Substitutions in a nanobody directed at a bacterial tRNA-binding domain

The target was the tRNA-binding domain of the phenylalanine--tRNA ligase beta subunit from Porphyromonas gingivalis.

Target sequence: RGGLRGLVIGHVLTCEEHPNSDHLHITTVDVGADAPLQIVCGAPNVAAGQKVVVATVGTTLYHGEEEFAIKKSKIRGVESFGMICSEVEIGVGSSNDGTIVLPSDAPVGMPAA

Starting nanobody (VHH), numbered sequentially rather than by an antibody scheme: EVQLVESGGGLVQPGGSLTLSCAASGFSIVFAFLAWYRQAPGKKRELVAFIDHNGGTRYMDSVKGRFTISRDNAKNSVYLQMNSLRAEDTAVYYCAADTYVNNEDSWGQGTLVTVSS

Structure prediction before any mutation:
Amino acid sequence: RGGLRGLVIGHVLTCEEHPNSDHLHITTVDVGADAPLQIVCGAPNVAAGQKVVVATVGTTLYHGEEEFAIKKSKIRGVESFGMICSEVEIGVGSSNDGTIVLPSDAPVGMPAA
Amino acid sequence: EVQLVESGGGLVQPGGSLTLSCAASGFSIVFAFLAWYRQAPGKKRELVAFIDHNGGTRYMDSVKGRFTISRDNAKNSVYLQMNSLRAEDTAVYYCAADTYVNNEDSWGQGTLVTVSS
């Protein structure tokens, strides 16, 4: 229904350390739109070149029976236009050890569900 | 209203322990990055411990093995267990949160920890 709507396959173009935190990264992610999205990510495994699952602004995610909408956010002073997801966050697994990394041939911009 | 409220600070002997608590209200911490910072007089504020929304943790080198950050999403709270405290841990400790589901970053007002004989 609406559980995984708004999840798209993205290609991490750049991944740099956050200026205000050495535990966060600022990424730019191509999701098939006119311009890549800037997304702040805290996952230890995030790196440029990866294919990832992106929850774009407006995507509804669930934790238990509660639902949450992804918004344009500011993480330690840097804007973030979505979230790079783990398996638990999208309900496809039990691993919460980092971000999902898809095969290199995953089609950017396509629904990830 | 979005708020973070710290508690649990106080005076403690070297080698002692404290648990700091930070209760969030007005937003959910489920998709939040949570951190404890500290600031001693005349020093820059520094990151002590961080826990991401996935449960991954990072610590400054001087507190590794002594401090543990944890989160309880059901209580909408984050904690810092501080063991083997030293005089150099004396500071005001601040709770901080950023989240993907709210467009505001949040800071608590701080709680004082004093480690002294």

All structures and outcomes were computed predictions of the interface and its quality, and none was tested experimentally.

Trial 1. S28M replaced a CDR1 serine that rested against target Phe68. The substitution was predicted to be deleterious, and the starting design remained the parent sequence. The variant could not be placed reliably on the target, so its contacts offered no explanation, although the longer methionine may have been hard to accommodate.

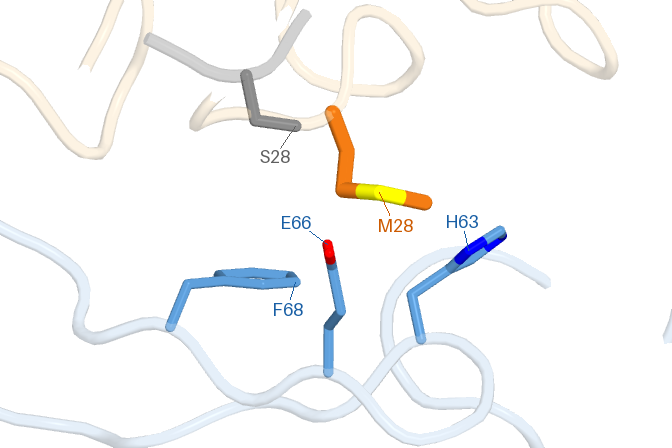
S28M is shown near target His63, Glu66 and Phe68, with the old side chain in gray, the new one in orange and target residues in blue. Each close-up shows one of several predicted models, with close polar atoms joined by dashes; only those that persist from model to model count as bonds in the text.

Trial 2. V101T put a hydroxyl in place of a methyl group on a CDR3 valine that contacted target Phe68, Ala69 and Ile70. It was predicted to be neutral and was not retained. Threonine kept the Phe68 and Ala69 contacts, probably because its shape resembles that of valine, but lost Ile70. Elsewhere, binder Asp98 lost its salt bridge to target Arg76, which new contacts from binder Ser28 and Val30 may have offset.

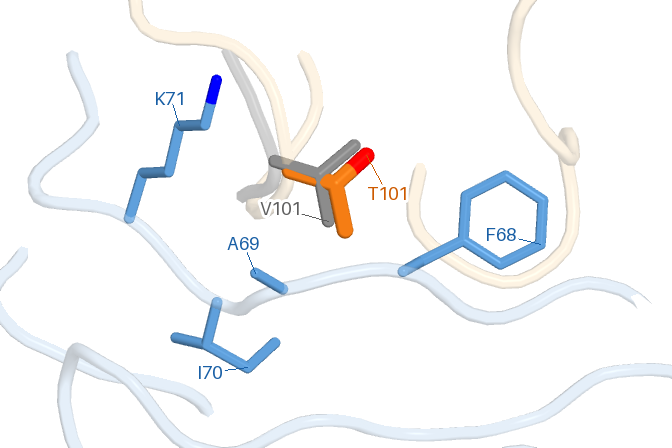
V101T is shown with target Phe68, Ala69, Ile70 and Lys71.

Trial 3. N54L+N102L replaced a CDR2 asparagine that hydrogen-bonded to target Ser86 and, through its backbone, Asn96, and a CDR3 asparagine that only grazed target Lys71 and Ser73. The pair was predicted to be neutral, leaving the parent sequence unchanged. Leu54 packed against target Ala43, Ser86, Glu89 and Gly98, while Leu102 stayed peripheral. Nonpolar packing may have compensated for the lost hydrogen bonds, but the separate effects were unresolved.

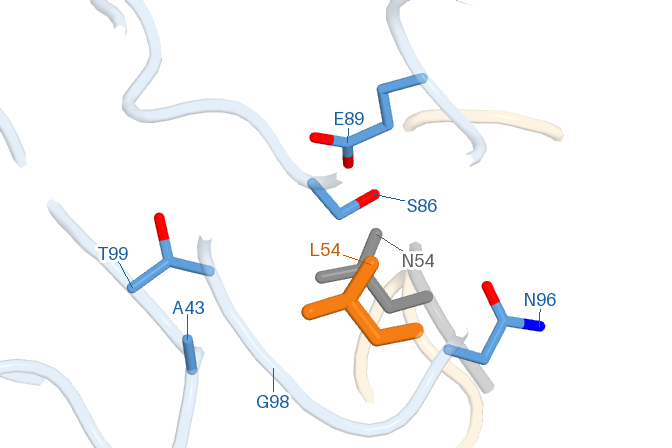
N54L is shown with target Ala43, Ser86, Glu89, Asn96 and Gly98.

Trial 4. V30W+A97D altered a CDR1 valine lying against target His63 and a CDR3 alanine in marginal contact with target Arg76. This combination was predicted to be strongly deleterious and was discarded. No dependable model of the complex resulted. The bulky tryptophan could have crowded the interface, or the new charge could have disturbed the base of CDR3.

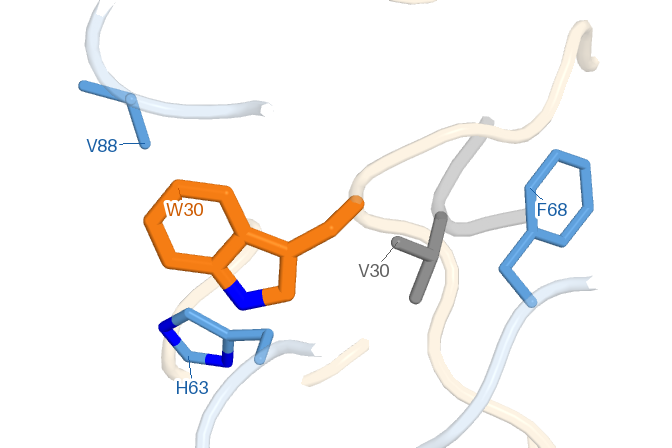
V30W is shown with target His63, Phe68 and Val88.

Trial 5. H53N+N103E changed a CDR2 histidine that packed against and hydrogen-bonded to target Glu89, and a CDR3 asparagine at the fringe of target Lys72, Ser73 and Lys74. Predicted to be beneficial, the variant became the parent sequence. Asn53 preserved the bond to Glu89 and added a backbone hydrogen bond to target Asn96, while binder Asn54 gained one to the backbone of target Ala43. Glu103 settled against target Lys71, although binder Asp98 lost its salt bridge to target Arg76. A smaller polar residue may have let CDR2 sit more closely, and glutamate may have suited the lysine-rich stretch, but neither could be credited alone.

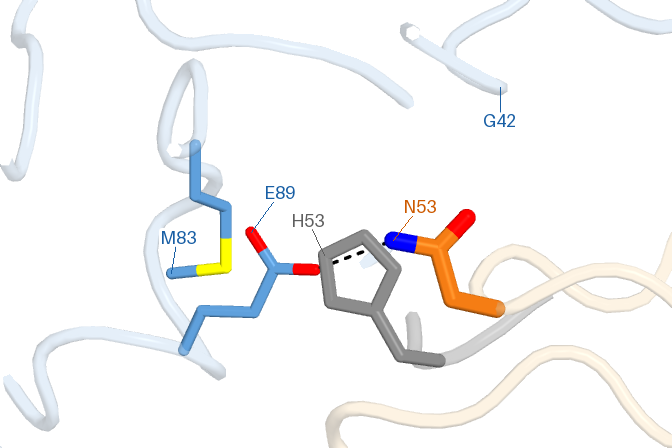
H53N is shown with target Gly42, Met83 and Glu89.

Trial 6. V30N+N102D replaced binder Val30, which now contacted target His63 and Glu89, and binder Asn102, which skirted target Lys71, Lys72 and Ser73. The change was predicted to be deleterious and was not kept. Asn30 made only faint contact, Asp102 formed no salt bridge with the nearby lysines, and binder Ser28 and Glu103 lost their packing on target Phe68 and Lys71, respectively. Loss of nonpolar surface at position 30 was a plausible cause, though the aspartate may have contributed.

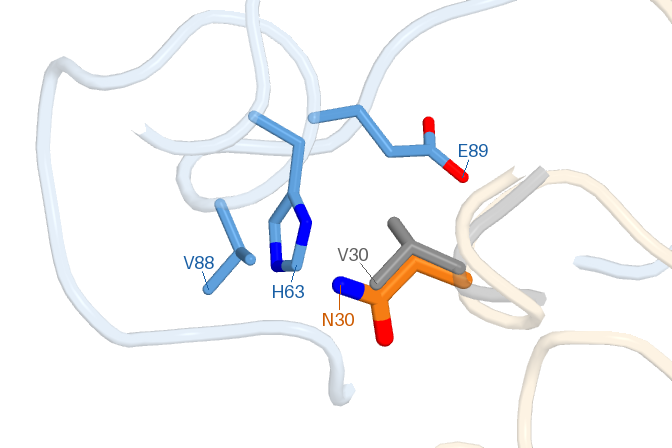
V30N is shown with target His63, Val88 and Glu89.

Trial 7. T57A shortened a CDR2 threonine that scarcely reached target His23. The substitution was predicted to be neutral, and the parent sequence stood. Alanine made similarly slight contact, suggesting that the threonine side chain contributed little. Binder Arg58 lost a salt bridge to target Asp22 and approached the like-charged target Arg76, while binder Phe33 gained packing on target Gly42.

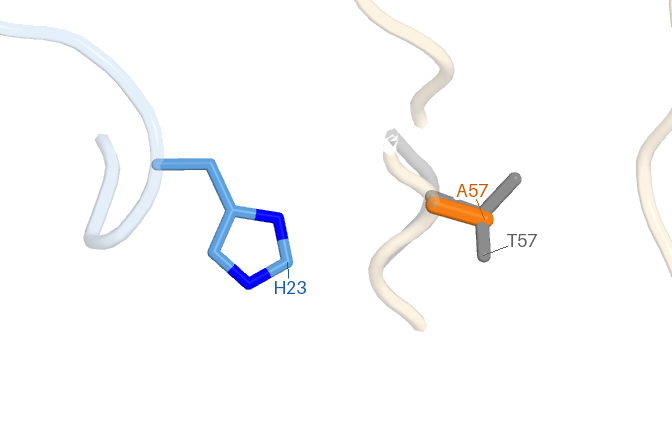
T57A is shown beside target His23.

Trial 8. F33N+N53F+Y100M affected all three binder loops. Phe33 had packed against target Leu24 and Ile75, and Asn53 had hydrogen-bonded to target Glu89 and Asn96. Tyr100 had lain against target Gly82 and Met83 and bonded to the backbone of target Val40 and Lys71. Together the substitutions were predicted to be strongly deleterious and were rejected. The resulting binding mode was too uncertain to interpret. Removing two aromatic rings and a polar partner for Glu89 probably cost both packing and hydrogen bonds, but the damage could not be apportioned.

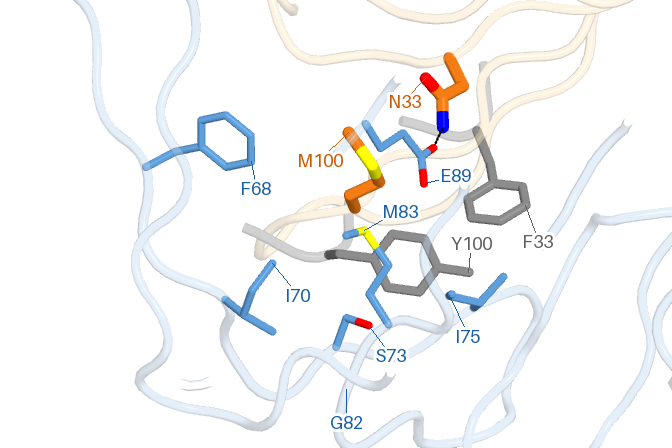
Y100M and F33N are shown with target Phe68, Ile70, Ile75, Gly82 and Met83.

Trial 9. F31Y+T99S modified a CDR1 phenylalanine set among target Leu61, Phe68, Met83 and Glu89, and a CDR3 threonine that brushed target Ser73 and Ile75. The pair was predicted to be beneficial and was carried forward. Tyr31 and Ser99 had the same partners as their predecessors, so the contacts did not explain the gain. Tyrosine preserved the aromatic packing on this largely hydrophobic patch, with no hydrogen bond to the target evident for its hydroxyl.

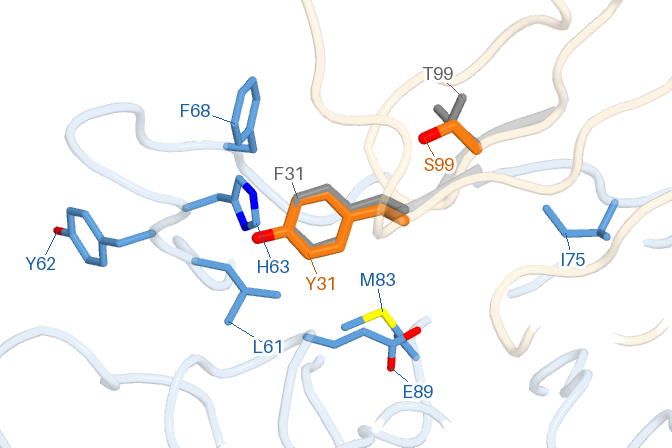
F31Y and T99S are shown with target Leu61, Phe68, Ile75, Met83 and Glu89.

Trial 10. Y31S+D98R removed that aromatic ring and reversed the charge of a CDR3 aspartate that touched target Ile75 and hydrogen-bonded to the backbone of target Arg76. The result was predicted to be strongly deleterious, and the parent sequence was retained. The nanobody no longer adopted a well-defined position. Serine was probably too small to cover the hydrophobic patch, and arginine may have been repelled by Arg76; either could have sufficed.

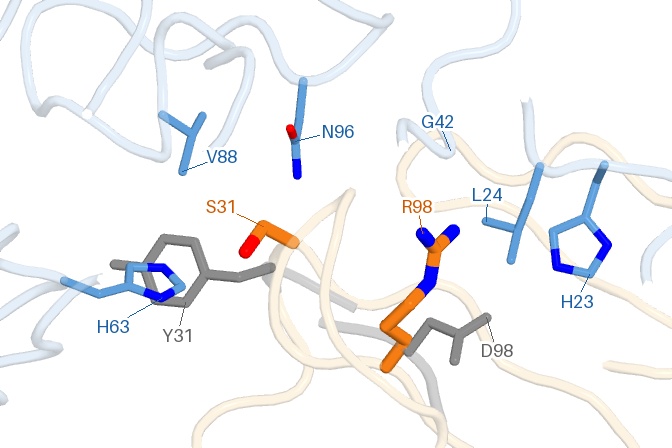
Y31S and D98R are shown with the old binder overlaid on the new pose, near target His23, Leu24, His63 and Val88.

Trial 11. E103S replaced the CDR3 glutamate that leaned on target Lys71. It was predicted to be neutral and was not adopted. Serine only skimmed the target segment from Lys71 to Lys74, while binder Ser28 gained a hydrogen bond to target His63 and binder Phe33 met target Gly42. The charge at position 103 thus appeared dispensable, indirectly suggesting that H53N had mattered more in trial 5.

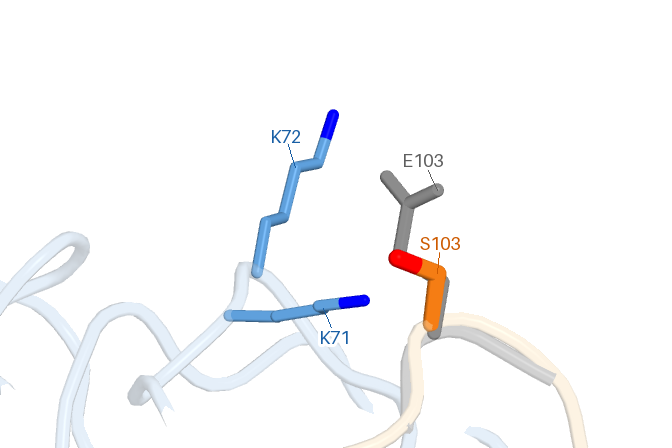
E103S is shown with target Lys71 and Lys72.

Trial 12. N53H+N54L exchanged adjacent CDR2 asparagines. Asn53 had hydrogen-bonded to target Glu89 and Asn96, and Asn54 had bonded to target Ala43 and Asn96 while touching Pro44. The combination was predicted to be deleterious and was dropped. His53 kept the same hydrogen-bond partners and reached target Gly42, whereas Leu54 traded polar bonds for packing on target Ala43, Asn96 and Gly98. Binder Ser28 lost its packing against target His63. Restoring histidine may have undone the gain of trial 5, although this trial alone could not separate the substitutions.

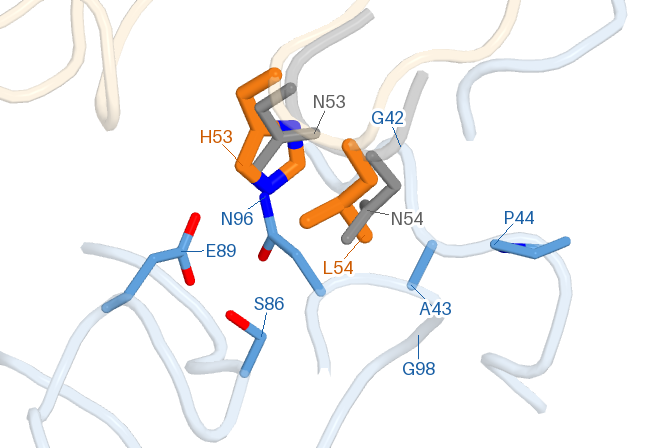
N53H and N54L are shown with target Gly42, Ala43, Pro44, Glu89, Asn96 and Gly98.

Trial 13. F33N+R58N replaced the CDR1 phenylalanine covering target Leu24 and Ile75, and a CDR2 arginine loosely adjoining target Asn20 through His23. The variant was predicted to be strongly deleterious and was set aside. Its orientation on the target could not be established. Loss of the phenyl ring between two aliphatic side chains was a likely cause, but an effect of Asn58 was not excluded.

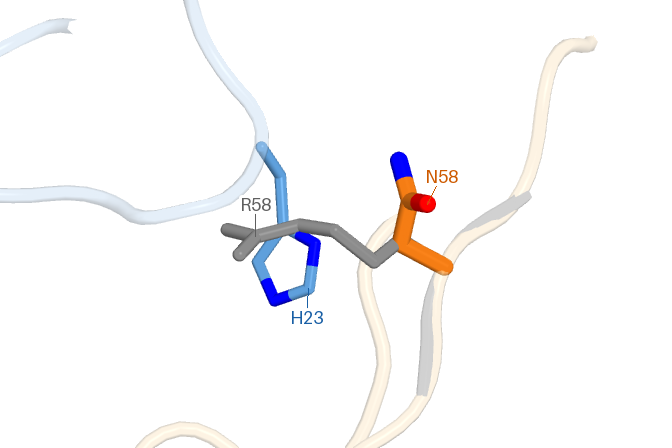
R58N is shown near target His23, with the old binder overlaid on the new pose.

Trial 14. D52T changed a CDR2 aspartate that made only glancing contact with target His23, Leu24 and Gly42. This single substitution was predicted to be beneficial and entered the parent sequence. Thr52 packed against Leu24. A small, uncharged side chain with a methyl group probably suited this nonpolar neighbor better than a carboxylate, which is costly to shield from water without a partner.

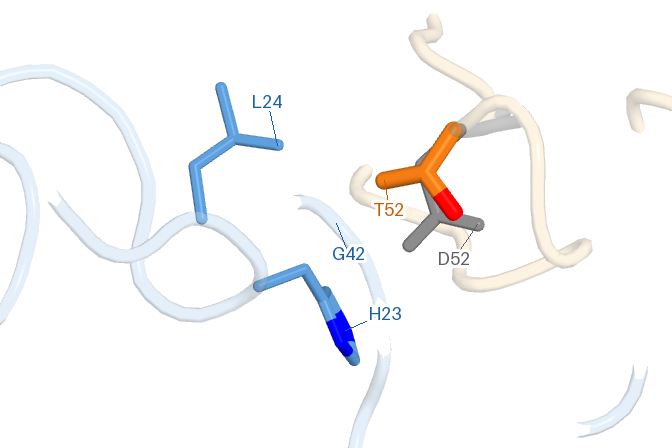
D52T is shown with target His23, Leu24 and Gly42.

Trial 15. F33N+R58S substituted binder Phe33, now resting on target Leu24, Gly42 and Ile75, and binder Arg58, still at the margin of target Asn20 through His23. The pair was predicted to be deleterious and was not retained. Asn33 hardly reached Leu24 or Ile75, and Ser58 remained peripheral. Binder Thr52 gained packing on target His23 and Gly42, and binder Tyr100 exchanged target Gly82 for Ile75. These adjustments apparently could not replace the ring, consistent with the losses in the other variants containing F33N.

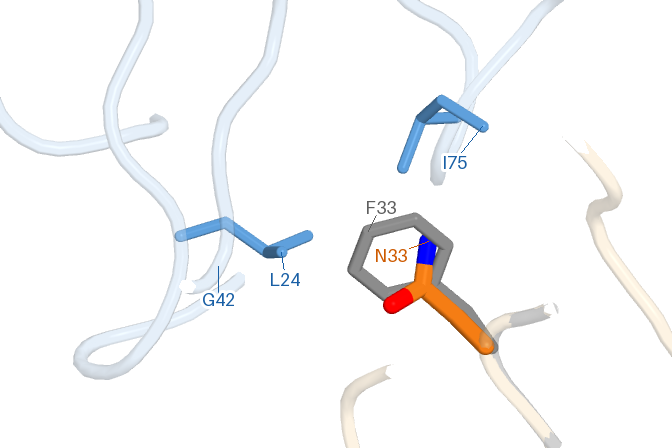
F33N is shown with target Leu24, Gly42 and Ile75.

Trial 16. N54L alone replaced the CDR2 asparagine that packed against target Gly42 and Ala43 and hydrogen-bonded to Ala43 and Asn96. It was predicted to be slightly beneficial and was kept. Leu54 lay against target Ala43, Asn96 and Gly98, and its nonpolar packing seemed just to outweigh the lost bonds. This nearly even exchange agreed with trial 3 and pointed to His53, or its pairing with leucine, as the liability in trial 12, although binder position 52 had also changed since then.

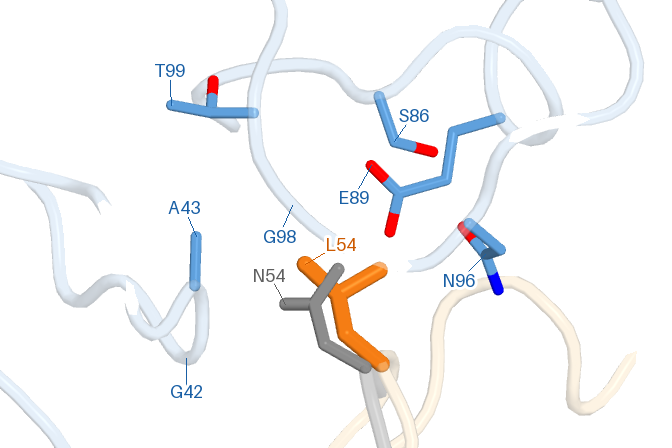
N54L is shown with target Gly42, Ala43, Asn96 and Gly98.

Trial 17. V30L+T57A+R58S altered three binder residues. Val30 had contacted target His63 and Glu89, Thr57 had made a backbone hydrogen bond to target His23, and Arg58 had packed against His23 and formed a salt bridge with target Asp22. The set was predicted to be beneficial and was adopted. Leu30 kept the valine's contacts and extended to target Val88, Ala57 preserved the backbone bond, and Ser58 gave up the salt bridge and packing. Binder Ser28, Phe33 and Thr52 also lost some packing. The longer reach of leucine was a plausible source of the gain, but it was not tested alone.

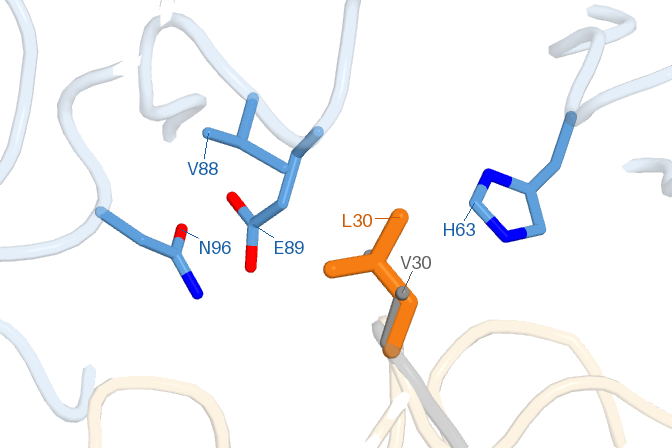
V30L is shown with target His63, Val88, Glu89 and Asn96.

The best design overall came from trial 17 and carried V30L+F31Y+D52T+H53N+N54L+T57A+R58S+T99S+N103E. Its interface was modelled with confidence and was predicted to be far better than that of the starting nanobody.

Final sequence: EVQLVESGGGLVQPGGSLTLSCAASGFSILYAFLAWYRQAPGKKRELVAFITNLGGASYMDSVKGRFTISRDNAKNSVYLQMNSLRAEDTAVYYCAADSYVNEEDSWGQGTLVTVSS

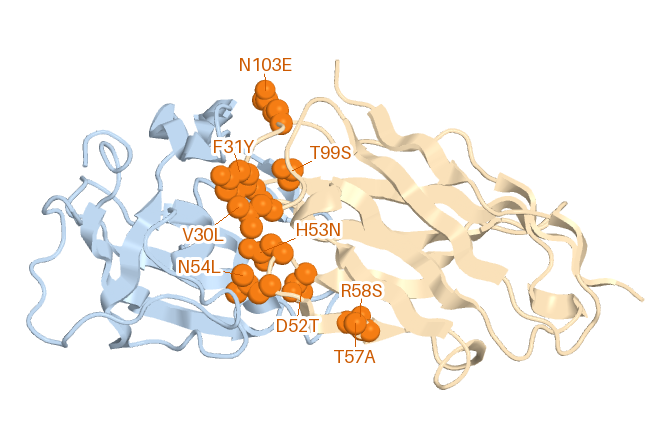
The final complex is shown with the target in pale blue, the binder in pale orange and the side chains that differ from the start as orange spheres.

Overall, the predictions favored a binder that covered the target's nonpolar patches with aromatic and aliphatic side chains. In CDR1, these were Tyr31 on target Leu61, Phe68 and Met83, Phe33 on target Leu24 and Ile75, and the medium-sized Leu30 beside target His63, Val88 and Glu89. In CDR2, they favored a small uncharged threonine at position 52, a compact hydrogen-bond donor for target Glu89 at 53 and, narrowly, leucine at 54. Binder position 57 bonded to target His23 through its backbone and needed no more than alanine. In CDR3, the favored design retained Asp98 and Tyr100, which combined packing with hydrogen bonds to the target backbone, and a small branched residue at 101 against target Phe68 and Ala69.

Charges at binder positions 58 and 103 appeared optional. The predictions disfavored methionine in place of binder Ser28 and every variant that removed an aromatic ring from position 31, 33 or 100. They also disfavored combinations containing tryptophan or asparagine at binder position 30, histidine or phenylalanine in place of Asn53, aspartate at 97 or arginine at 98. Apart from S28M, these cautions rested on substitutions made together, so their individual costs remained uncertain.